# Shaping a minibinder against a bacterial tautomerase domain

The target is a bacterial protein containing a tautomerase cis-CaaD-like domain.

Target sequence: MPLWNIYHPQDAFSDADKQAIAERITALYTDLPKFYVGLVFHPVPKSSFFIGGERADDFVRISVDHIARQIHEDETRRRFLGAVGRLLAPYVADRGLRWEIHIDETPFGLWTIQDMRPPVPGTPQSEQWRADNRPSTPA

The binder is an 85-residue, three-helix miniprotein.

Starting sequence: MPDLSAMSAEELAAYLGELMRQFQRRVIFYYPGEEPLESPERRALFEAEAAEIARVIAYIRENPPEDLSGQVNTVEFVLDLFTAD

Folding the sequences together gives this model.
């Protein structure tokens, strides 16, 4: 359901960094089954990363899609993004990396898992997927 | 406020997990078809639920079941992210 794409300088993050970042980001979504939270790291060569028309070798660009999730008010949006900033600081700001994040929101009706329509939140089927941590088949 | 001393370790773990889920669901994220809470009501809910999570964490730390330290540390980390300025 949340999908995080992290575009970064090729040597910015070790395997240990990536594991730690993935775990910390997943912890932001304790109301979801863990398998709903996807992260992909995209190491980018210096020749392929541009900001303002110039090469950037110190920039991390993060694109997030919240599928079937909405943050309605700007105050709540600021709190969530503040939490993201504090969560990521050891890996970006504290290392002198520039970074930018944006969040898209995708309608529930434009989403499938294993060619299945995921259950509506708050239903027994939704609770079964959470308990199994995978798409459930009818018993 | 439930009596935490009457809860087993399993009940405390489930309660703490549900508190964090409700905190995220009711304050941070809205599902399709949910009506957003008004800003003053949401702020009040934020403060009340954050305080209850903190109360449960403090109780568990004073009387720690061995199996809950990982969950407590994770929940506190997430709570601190959302409550820090």
């Amino acid at each position: 359901m949340p999908l995080w794409n992290i575009y970064h300088p090729q040597d910015a993050f070790s395997d240990a960094d990536k594991q730690a970042i993935a775990e910390r980001i997943t912890a932001l979504y304790t109301d979801l089954p863990k398998f709903y939270v996807g992260l992909v790291f995209h190491p980018v060569p210096k020749s392929s990363f541009f900001i303002g028309g110039e090469r950037a070798d110190d920039f991390v660009r993060i694109s997030v899609d919240h599928i079937a999730r909405q943050i309605h008010e700007d105050e709540t949006r600021r709190r969530f993004l503040g939490a993201v900033g504090r969560l990521l600081a050891p890996y970006v700001a504290d290392r002198g990396l520039r970074w930018e994040i944006h969040i898209d929101e995708t309608p529930f009706g434009l989403w499938t898992i294993q060619d299945m329509r995921p259950p509506v939140p708050g239903t027994p089927q939704s609770e079964q997927w959470r308990a199994d941590n995978r798409p459930s088949t009818p018993a | 406020m439930p009596d935490l001393s009457a809860m087993s370790a399993e009940e405390l773990a489930a309660y703490l997990g549900e508190l964090m889920r409700q905190f995220q669901r009711r304050v941070i994220f809205y599902y399709p078809g949910e009506e957003p809470l008004e800003s003053p009501e949401r702020r009040a809910l934020f403060e009340a639920e954050a305080a209850e999570i903190a109360r449960v964490i403090a109780y568990i730390r004073e009387n720690p079941p061995e199996d809950l330290s990982g969950q407590v540390n994770t929940v506190e980390f997430v709570l601190d992210l959302f409550t820090a300025d």

The site includes the target's helices around Leu28 and Phe80, the loops Tyr29–Asp31 and Ala68–Glu73, and neighbors such as Phe108 and Pro121. Every structure and outcome here is a computed view of the interface, with no laboratory measurement behind it. Each candidate is made from the running best and compared with it, beginning with the starting design, which has no reliable modelled position on the target.

## The end of helix 1

Could you assess whether Ile28→His makes this a better or a worse binder? A worse one, by prediction, so the starting design stays. Neither version docks convincingly, which leaves no contacts to explain the difference.

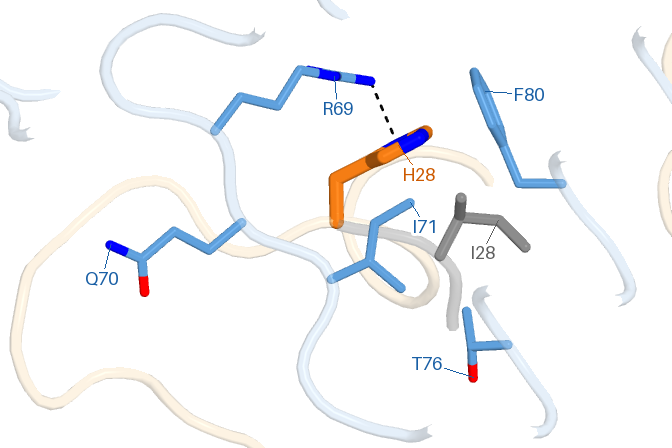
Ile28→His near target Ile71, Thr76 and Phe80, with the old side chain gray, the new one orange and target residues blue. The close-ups each come from a single predicted structure, whose polar contacts are dashed; the text counts only contacts that most of the models share.

Would you estimate that Gln24→Asn improves, impairs or maintains binding? It is predicted to improve binding greatly, and becomes the running best. The binder now settles into a defined position. Its Asn24 hydrogen-bonds to the backbone of target Leu28 and to Arg69, and lies against target Tyr29, Thr30 and Asp31. One methylene shorter than glutamine, asparagine plausibly holds its amide at the right reach for this loop.

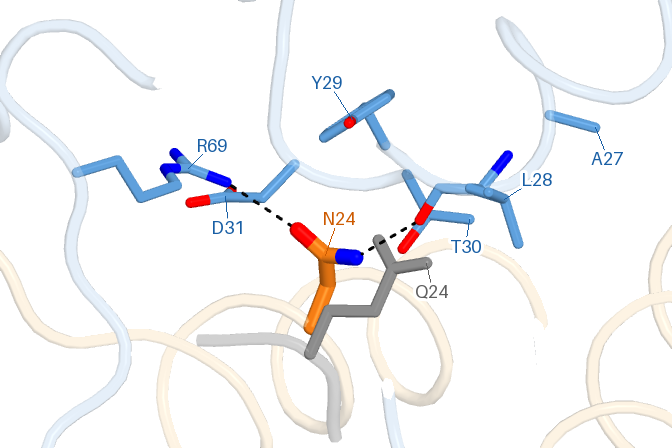
Gln24→Asn beside target Leu28, Tyr29, Thr30, Asp31 and Arg69.

## Helix 3 and the loop after helix 1

What consequence does Glu38→Asn/Arg43→Ala/Val78→Ala/Leu81→Ala have for binding? Predicted binding becomes much weaker, and the set is dropped. Asn38 removes a like-charge encounter with target Glu73, but Ala43 gives up a salt bridge to Glu75. Ala78 hardly reaches target Ala27, and Ala81 no longer packs against Arg86. Lost charge pairing and thinner nonpolar packing probably outweigh any relief, though their shares cannot be separated.

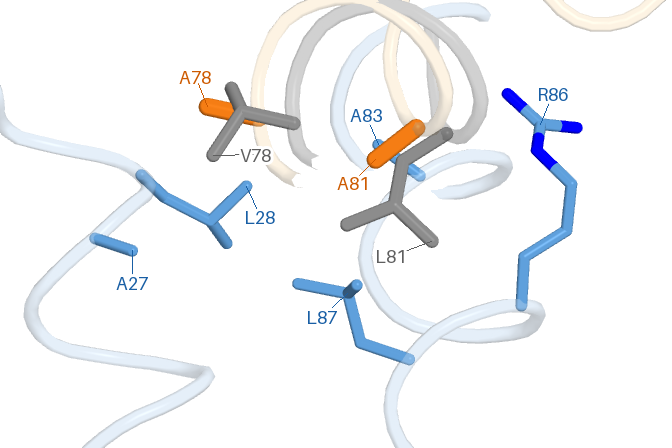
Leu81→Ala and Val78→Ala facing target Ala27, Ala83, Arg86 and Leu87.

Does Tyr30→Leu/Phe82→Arg give a better or a worse binder? A far worse one in the prediction, so it is discarded. The binder's Tyr30 had hydrogen-bonded to target Gln70 and rested on Gln70, Ile71 and His72, while Phe82 sat among Leu28, Arg79, Phe80 and Ala83. The variant has no dependable placement. Arginine seems ill suited to a largely nonpolar patch bordered by another arginine, but either substitution could be responsible.

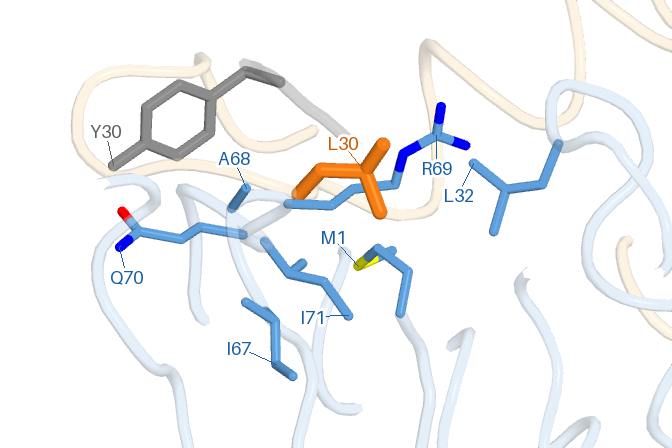
Tyr30→Leu, with the variant laid onto the earlier design's pose, near target Ala68, Arg69, Gln70 and Ile71.

Is Phe82→Leu/Ala84→Asp likely to improve, impair or maintain binding? It is expected to impair binding severely and is not kept. The docked arrangement is lost, including Phe82's packing and Ala84's contact with target Arg86. Leucine may fill the space around target Phe80 less well than a ring does. Aspartate could in principle pair with Arg86, but no such pairing can be established here.

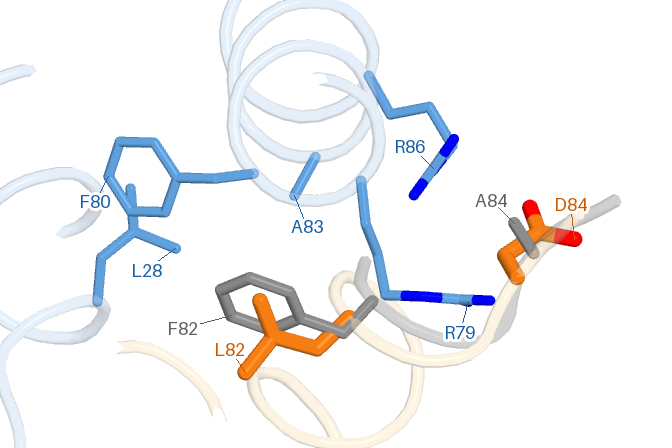
Phe82→Leu and Ala84→Asp near target Leu28, Phe80, Ala83 and Arg86.

What does Tyr30→Thr alone do to binding? Modelled binding becomes much weaker, and the running best stands. With the ring that covered target Gln70, Ile71 and His72 gone, the binder no longer docks reliably. In this sequence background, threonine apparently cannot make up for that surface.

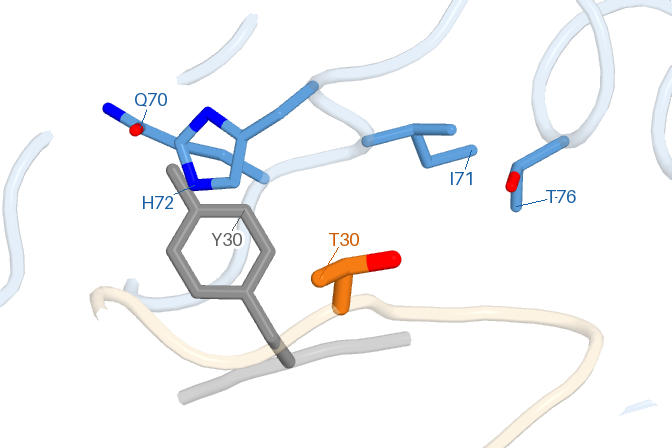
Tyr30→Thr beside target Gln70, Ile71 and His72.

Could you judge whether Tyr30→Thr/Ala50→Thr/Ser69→Val/Phe82→Tyr makes a better or a worse binder? A better one, as computed, and all four substitutions carry forward. The binder's Thr30 keeps the backbone-to-backbone hydrogen bond with target Gln70. Tyr82 still rests on target Arg79, Phe80 and Ala83, though it loses Leu28 and the backbone bond to Arg79. Thr50 and Val69 make no lasting target contact. Elsewhere, Asn24 gains hydrogen bonds to target Thr30 and Asp31, and Pro32 reaches Phe108.

A substitution that was costly alone is thus tolerated in company. The β-branched threonine may need a slightly different fit, but no single partner can be credited with providing it.

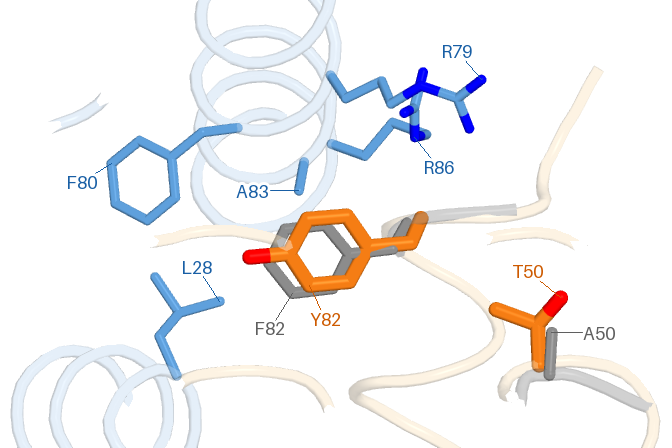
Phe82→Tyr and Ala50→Thr, shown with target Arg79, Phe80 and Ala83.

## The surfaces facing target Arg69 and Glu73

Would you expect Tyr31→Asp/Pro40→Ala to improve, impair or maintain binding? It likely improves binding, by prediction, and becomes the running best. The binder's Tyr31 had hydrogen-bonded to target Asp31 and Arg69. The new aspartate forms a salt bridge with Arg69 and still touches Pro121. Charge complementarity is a reasonable explanation, although Ala40, which has no steady contact, might help by changing the start of helix 2.

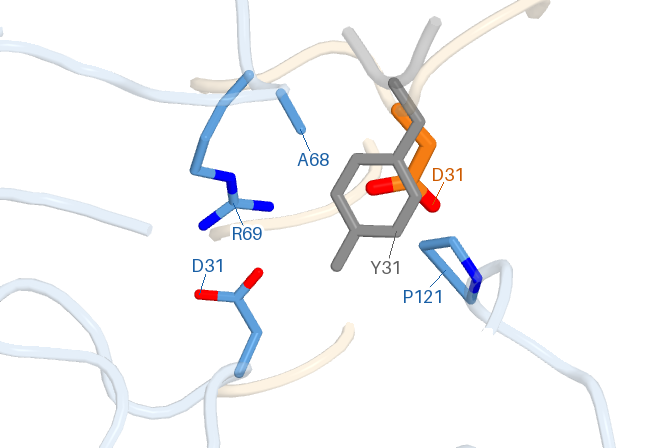
Tyr31→Asp among target Asp31, Ala68, Arg69 and Pro121.

How does Phe29→Met/Arg42→Pro affect binding? Computed binding becomes far weaker, and the pair is set aside. The binder's Phe29 had nestled among target Tyr29, His66, Arg69, Ile71 and Phe80, and methionine keeps all of these but His66. Pro42 gives up the salt bridge to target Glu73, and Asn24 loses its hydrogen bonds to target Leu28 and Asp31. A flexible chain may fill the pocket less snugly, while proline may distort helix 2.

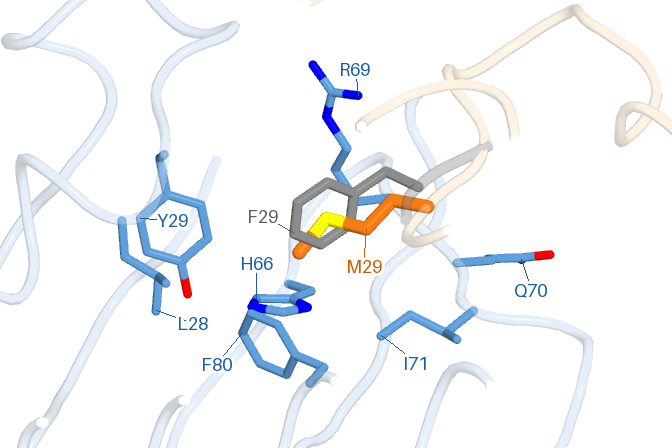
Phe29→Met among target Tyr29, His66, Arg69, Ile71 and Phe80.

Does Ser39→Lys/Arg42→Asn turn this into a better or a worse binder? Neither; the prediction stays comparable, and the running best is retained. Asn42 trades the salt bridge with target Glu73 for a hydrogen bond to Thr76. Meanwhile Lys39 forms a salt bridge with Glu73, where serine had offered a hydrogen bond. This suggests the positive charge can come from either position.

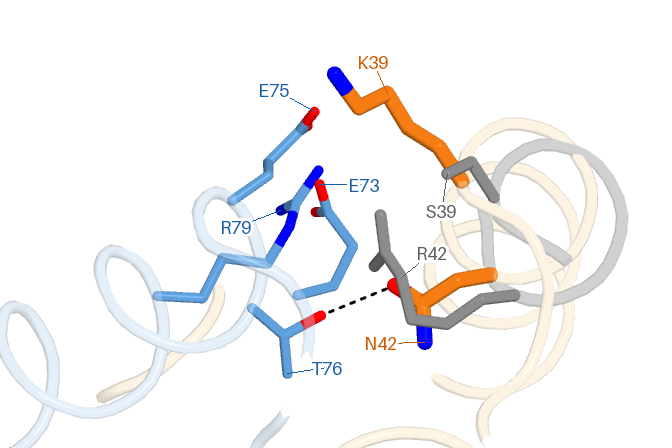
Ser39→Lys and Arg42→Asn facing target Glu73, Glu75 and Thr76.

Would you estimate that Val27→His/Asp31→Ser improves, impairs or maintains binding? It is predicted to impair binding sharply and goes no further. Histidine, like valine, only grazes target Thr76. Serine stays against target Pro121 but loses the salt bridge to Arg69. Since both tyrosine and aspartate engaged that arginine, losing it is the likelier cause, though the bulkier His27 may contribute.

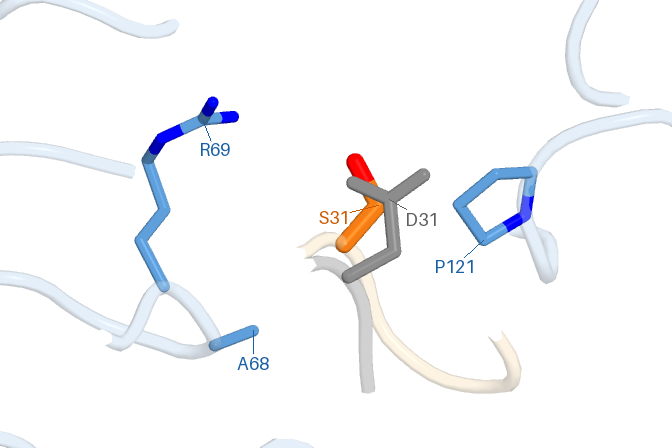
Asp31→Ser near target Ala68, Arg69 and Pro121.

## Across the binding face

What consequence does Thr30→Val/Tyr82→Phe have for binding? Essentially none is predicted, and the running best stays. The binder's Val30 loses a touch on target His72 but preserves the backbone bond to Gln70. Phe82 regains target Leu28 and the backbone bond to Arg79. Neither hydroxyl appears essential here, provided the β-branched shape and the aromatic ring remain.

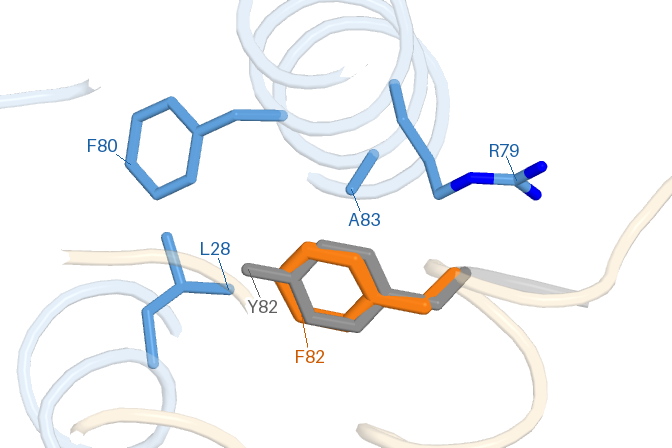
Tyr82→Phe against target Leu28, Arg79, Phe80 and Ala83.

Could you assess whether Met20→Ser/Arg25→Leu/Pro32→Lys/Arg42→Gln yields a better or a worse binder? A much worse one in the model, so it is dropped. Met20 had only brushed target Thr30, but Arg25 lay against target Asp31, Pro32 fitted among Ala68, Phe108 and Pro121, and Arg42 paired with Glu73. The variant finds no trustworthy position. Replacing a rigid, nonpolar proline with lysine could be costly, but the blame cannot be divided among four changes.

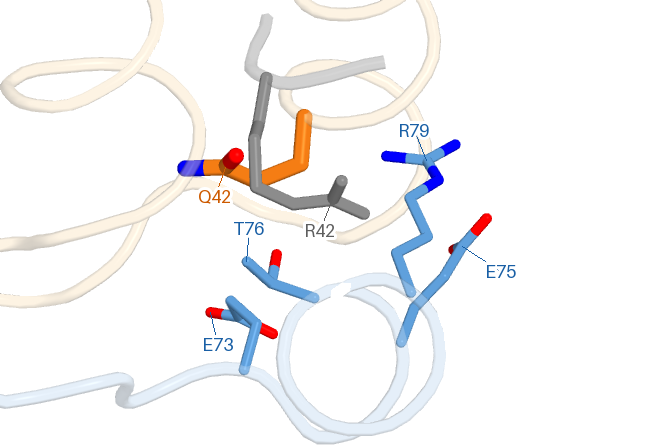
Arg42→Gln near target Glu73, Glu75, Thr76 and Arg79.

Is Glu62→Arg likely to improve, impair or maintain binding? It is expected to maintain binding and is not adopted. Neither side chain at this helix 2 position makes lasting contact with the target, which probably explains why reversing the charge matters so little.

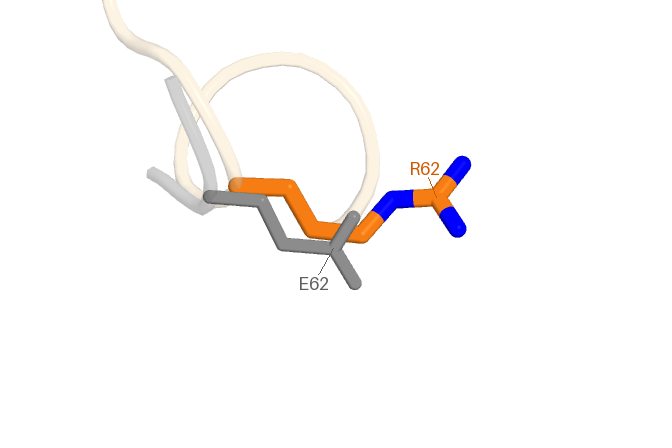
Glu62→Arg, with no target residue close enough to be drawn.

What happens to binding with Phe29→Leu/Arg42→Gln? Predicted binding becomes far weaker, and the pair is not kept. Leucine touches only target Arg69 and Ile71, leaving Tyr29, His66 and Phe80. Gln42 hydrogen-bonds to target Thr76 as asparagine did, but this time no Lys39 replaces the salt bridge to Glu73. An underfilled pocket and the missing charge may both count.

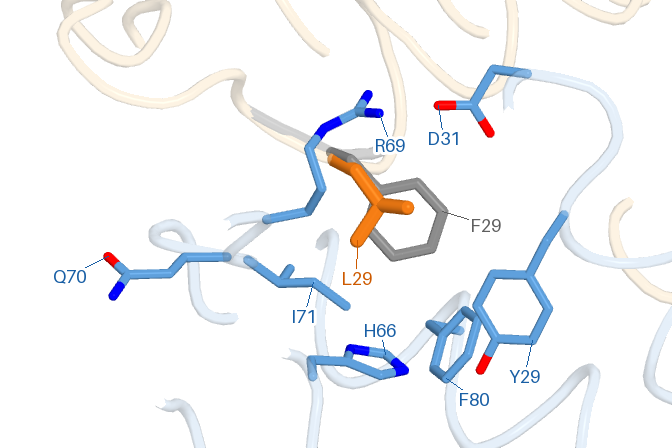
Phe29→Leu among target Tyr29, His66, Arg69, Ile71 and Phe80.

Does Phe77→Tyr/Ala84→Gln make a better or a worse binder? Neither; it is computed to be about the same, and the running best holds. Tyr77 stays on target Arg24 but leaves Leu87, while Gln84 rests on Arg86 as alanine did. These positions seem to lie at the rim, where polar groups can remain in water.

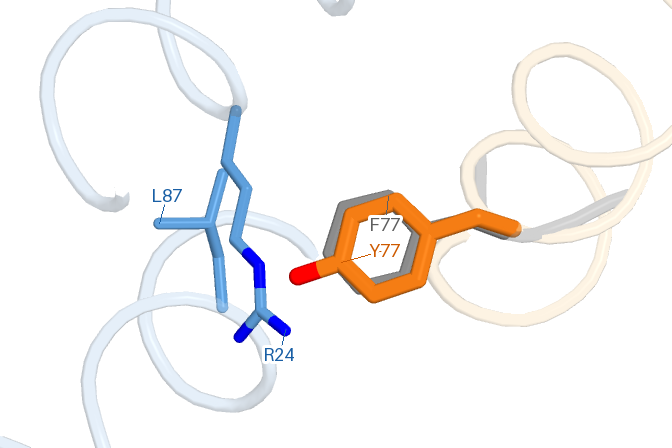
Phe77→Tyr beside target Arg24 and Leu87.

Would you expect Gln22→Arg/Glu49→Leu to improve, impair or maintain binding? It is predicted to improve binding, and both substitutions are kept. Neither position holds a steady target contact before or after. The binder's Ile28 gains packing on target Phe80, while Phe29 loses His66, Asp31 loses Pro121, and Arg43 packs less on Glu75. These shifts do not explain the gain; an effect on the binder's own fold is possible.

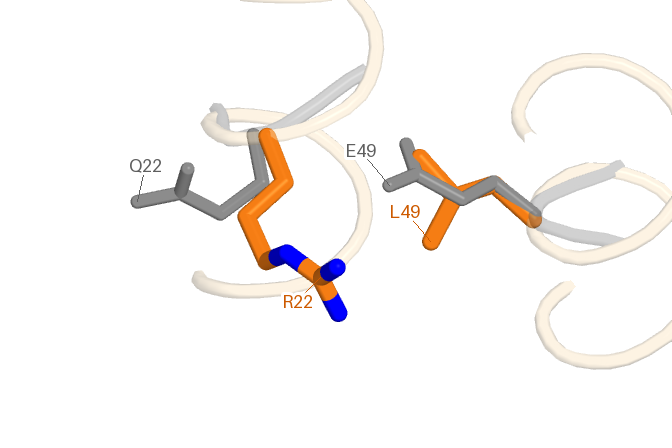
Gln22→Arg and Glu49→Leu, with no target residue near enough to be drawn.

## What this target wants from a binder

The overall best carries Gln22→Arg/Gln24→Asn/Tyr30→Thr/Tyr31→Asp/Pro40→Ala/Glu49→Leu/Ala50→Thr/Ser69→Val/Phe82→Tyr. It is predicted to bind far better than the starting design, with a confidently modelled interface.

Final sequence: MPDLSAMSAEELAAYLGELMRRFNRRVIFTDPGEEPLESAERRALFEALTAEIARVIAYIRENPPEDLVGQVNTVEFVLDLYTAD

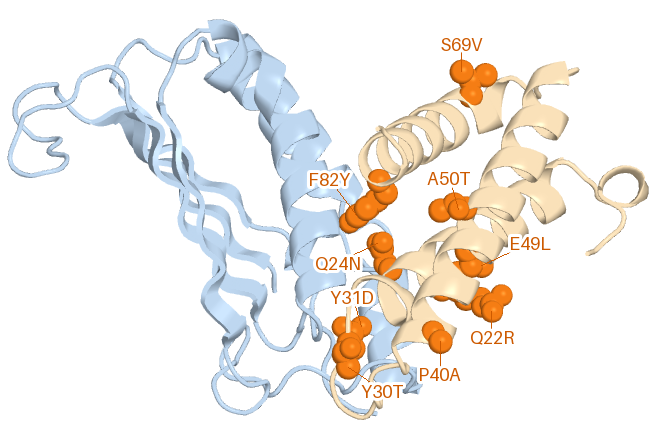
The final complex, with the target pale blue, the binder pale orange and side chains that differ from the start as orange spheres.

The predictions favor a short amide at binder position 24, where asparagine bonds to the target's Leu28 backbone and Asp31. This is the one gain traced to a single substitution. The neighboring binder residues suit the site with Ile28 against target Thr76 and Phe80, an aromatic ring at 29, an acid at 31 for target Arg69, and Pro32 against Phe108 and Pro121. Position 30 bonds through its backbone to target Gln70 and accepts threonine or valine in the later background.

On helix 2, the predictions favor positive charge facing target Glu73 and Glu75, supplied by Arg42 and Arg43, with Lys39 a possible stand-in for Arg42. On helix 3, they favor phenylalanine or tyrosine at 82, supported by nonpolar Val78 and Leu81.

They argue against losing the rings at binder positions 29 and 82, trimming helix 3 to alanines, or leaving target Arg69 and Glu73 without partners, although these warnings come from combined substitutions. Histidine at binder position 28 is disfavored in the starting background, and position 30 is risky to shrink on its own.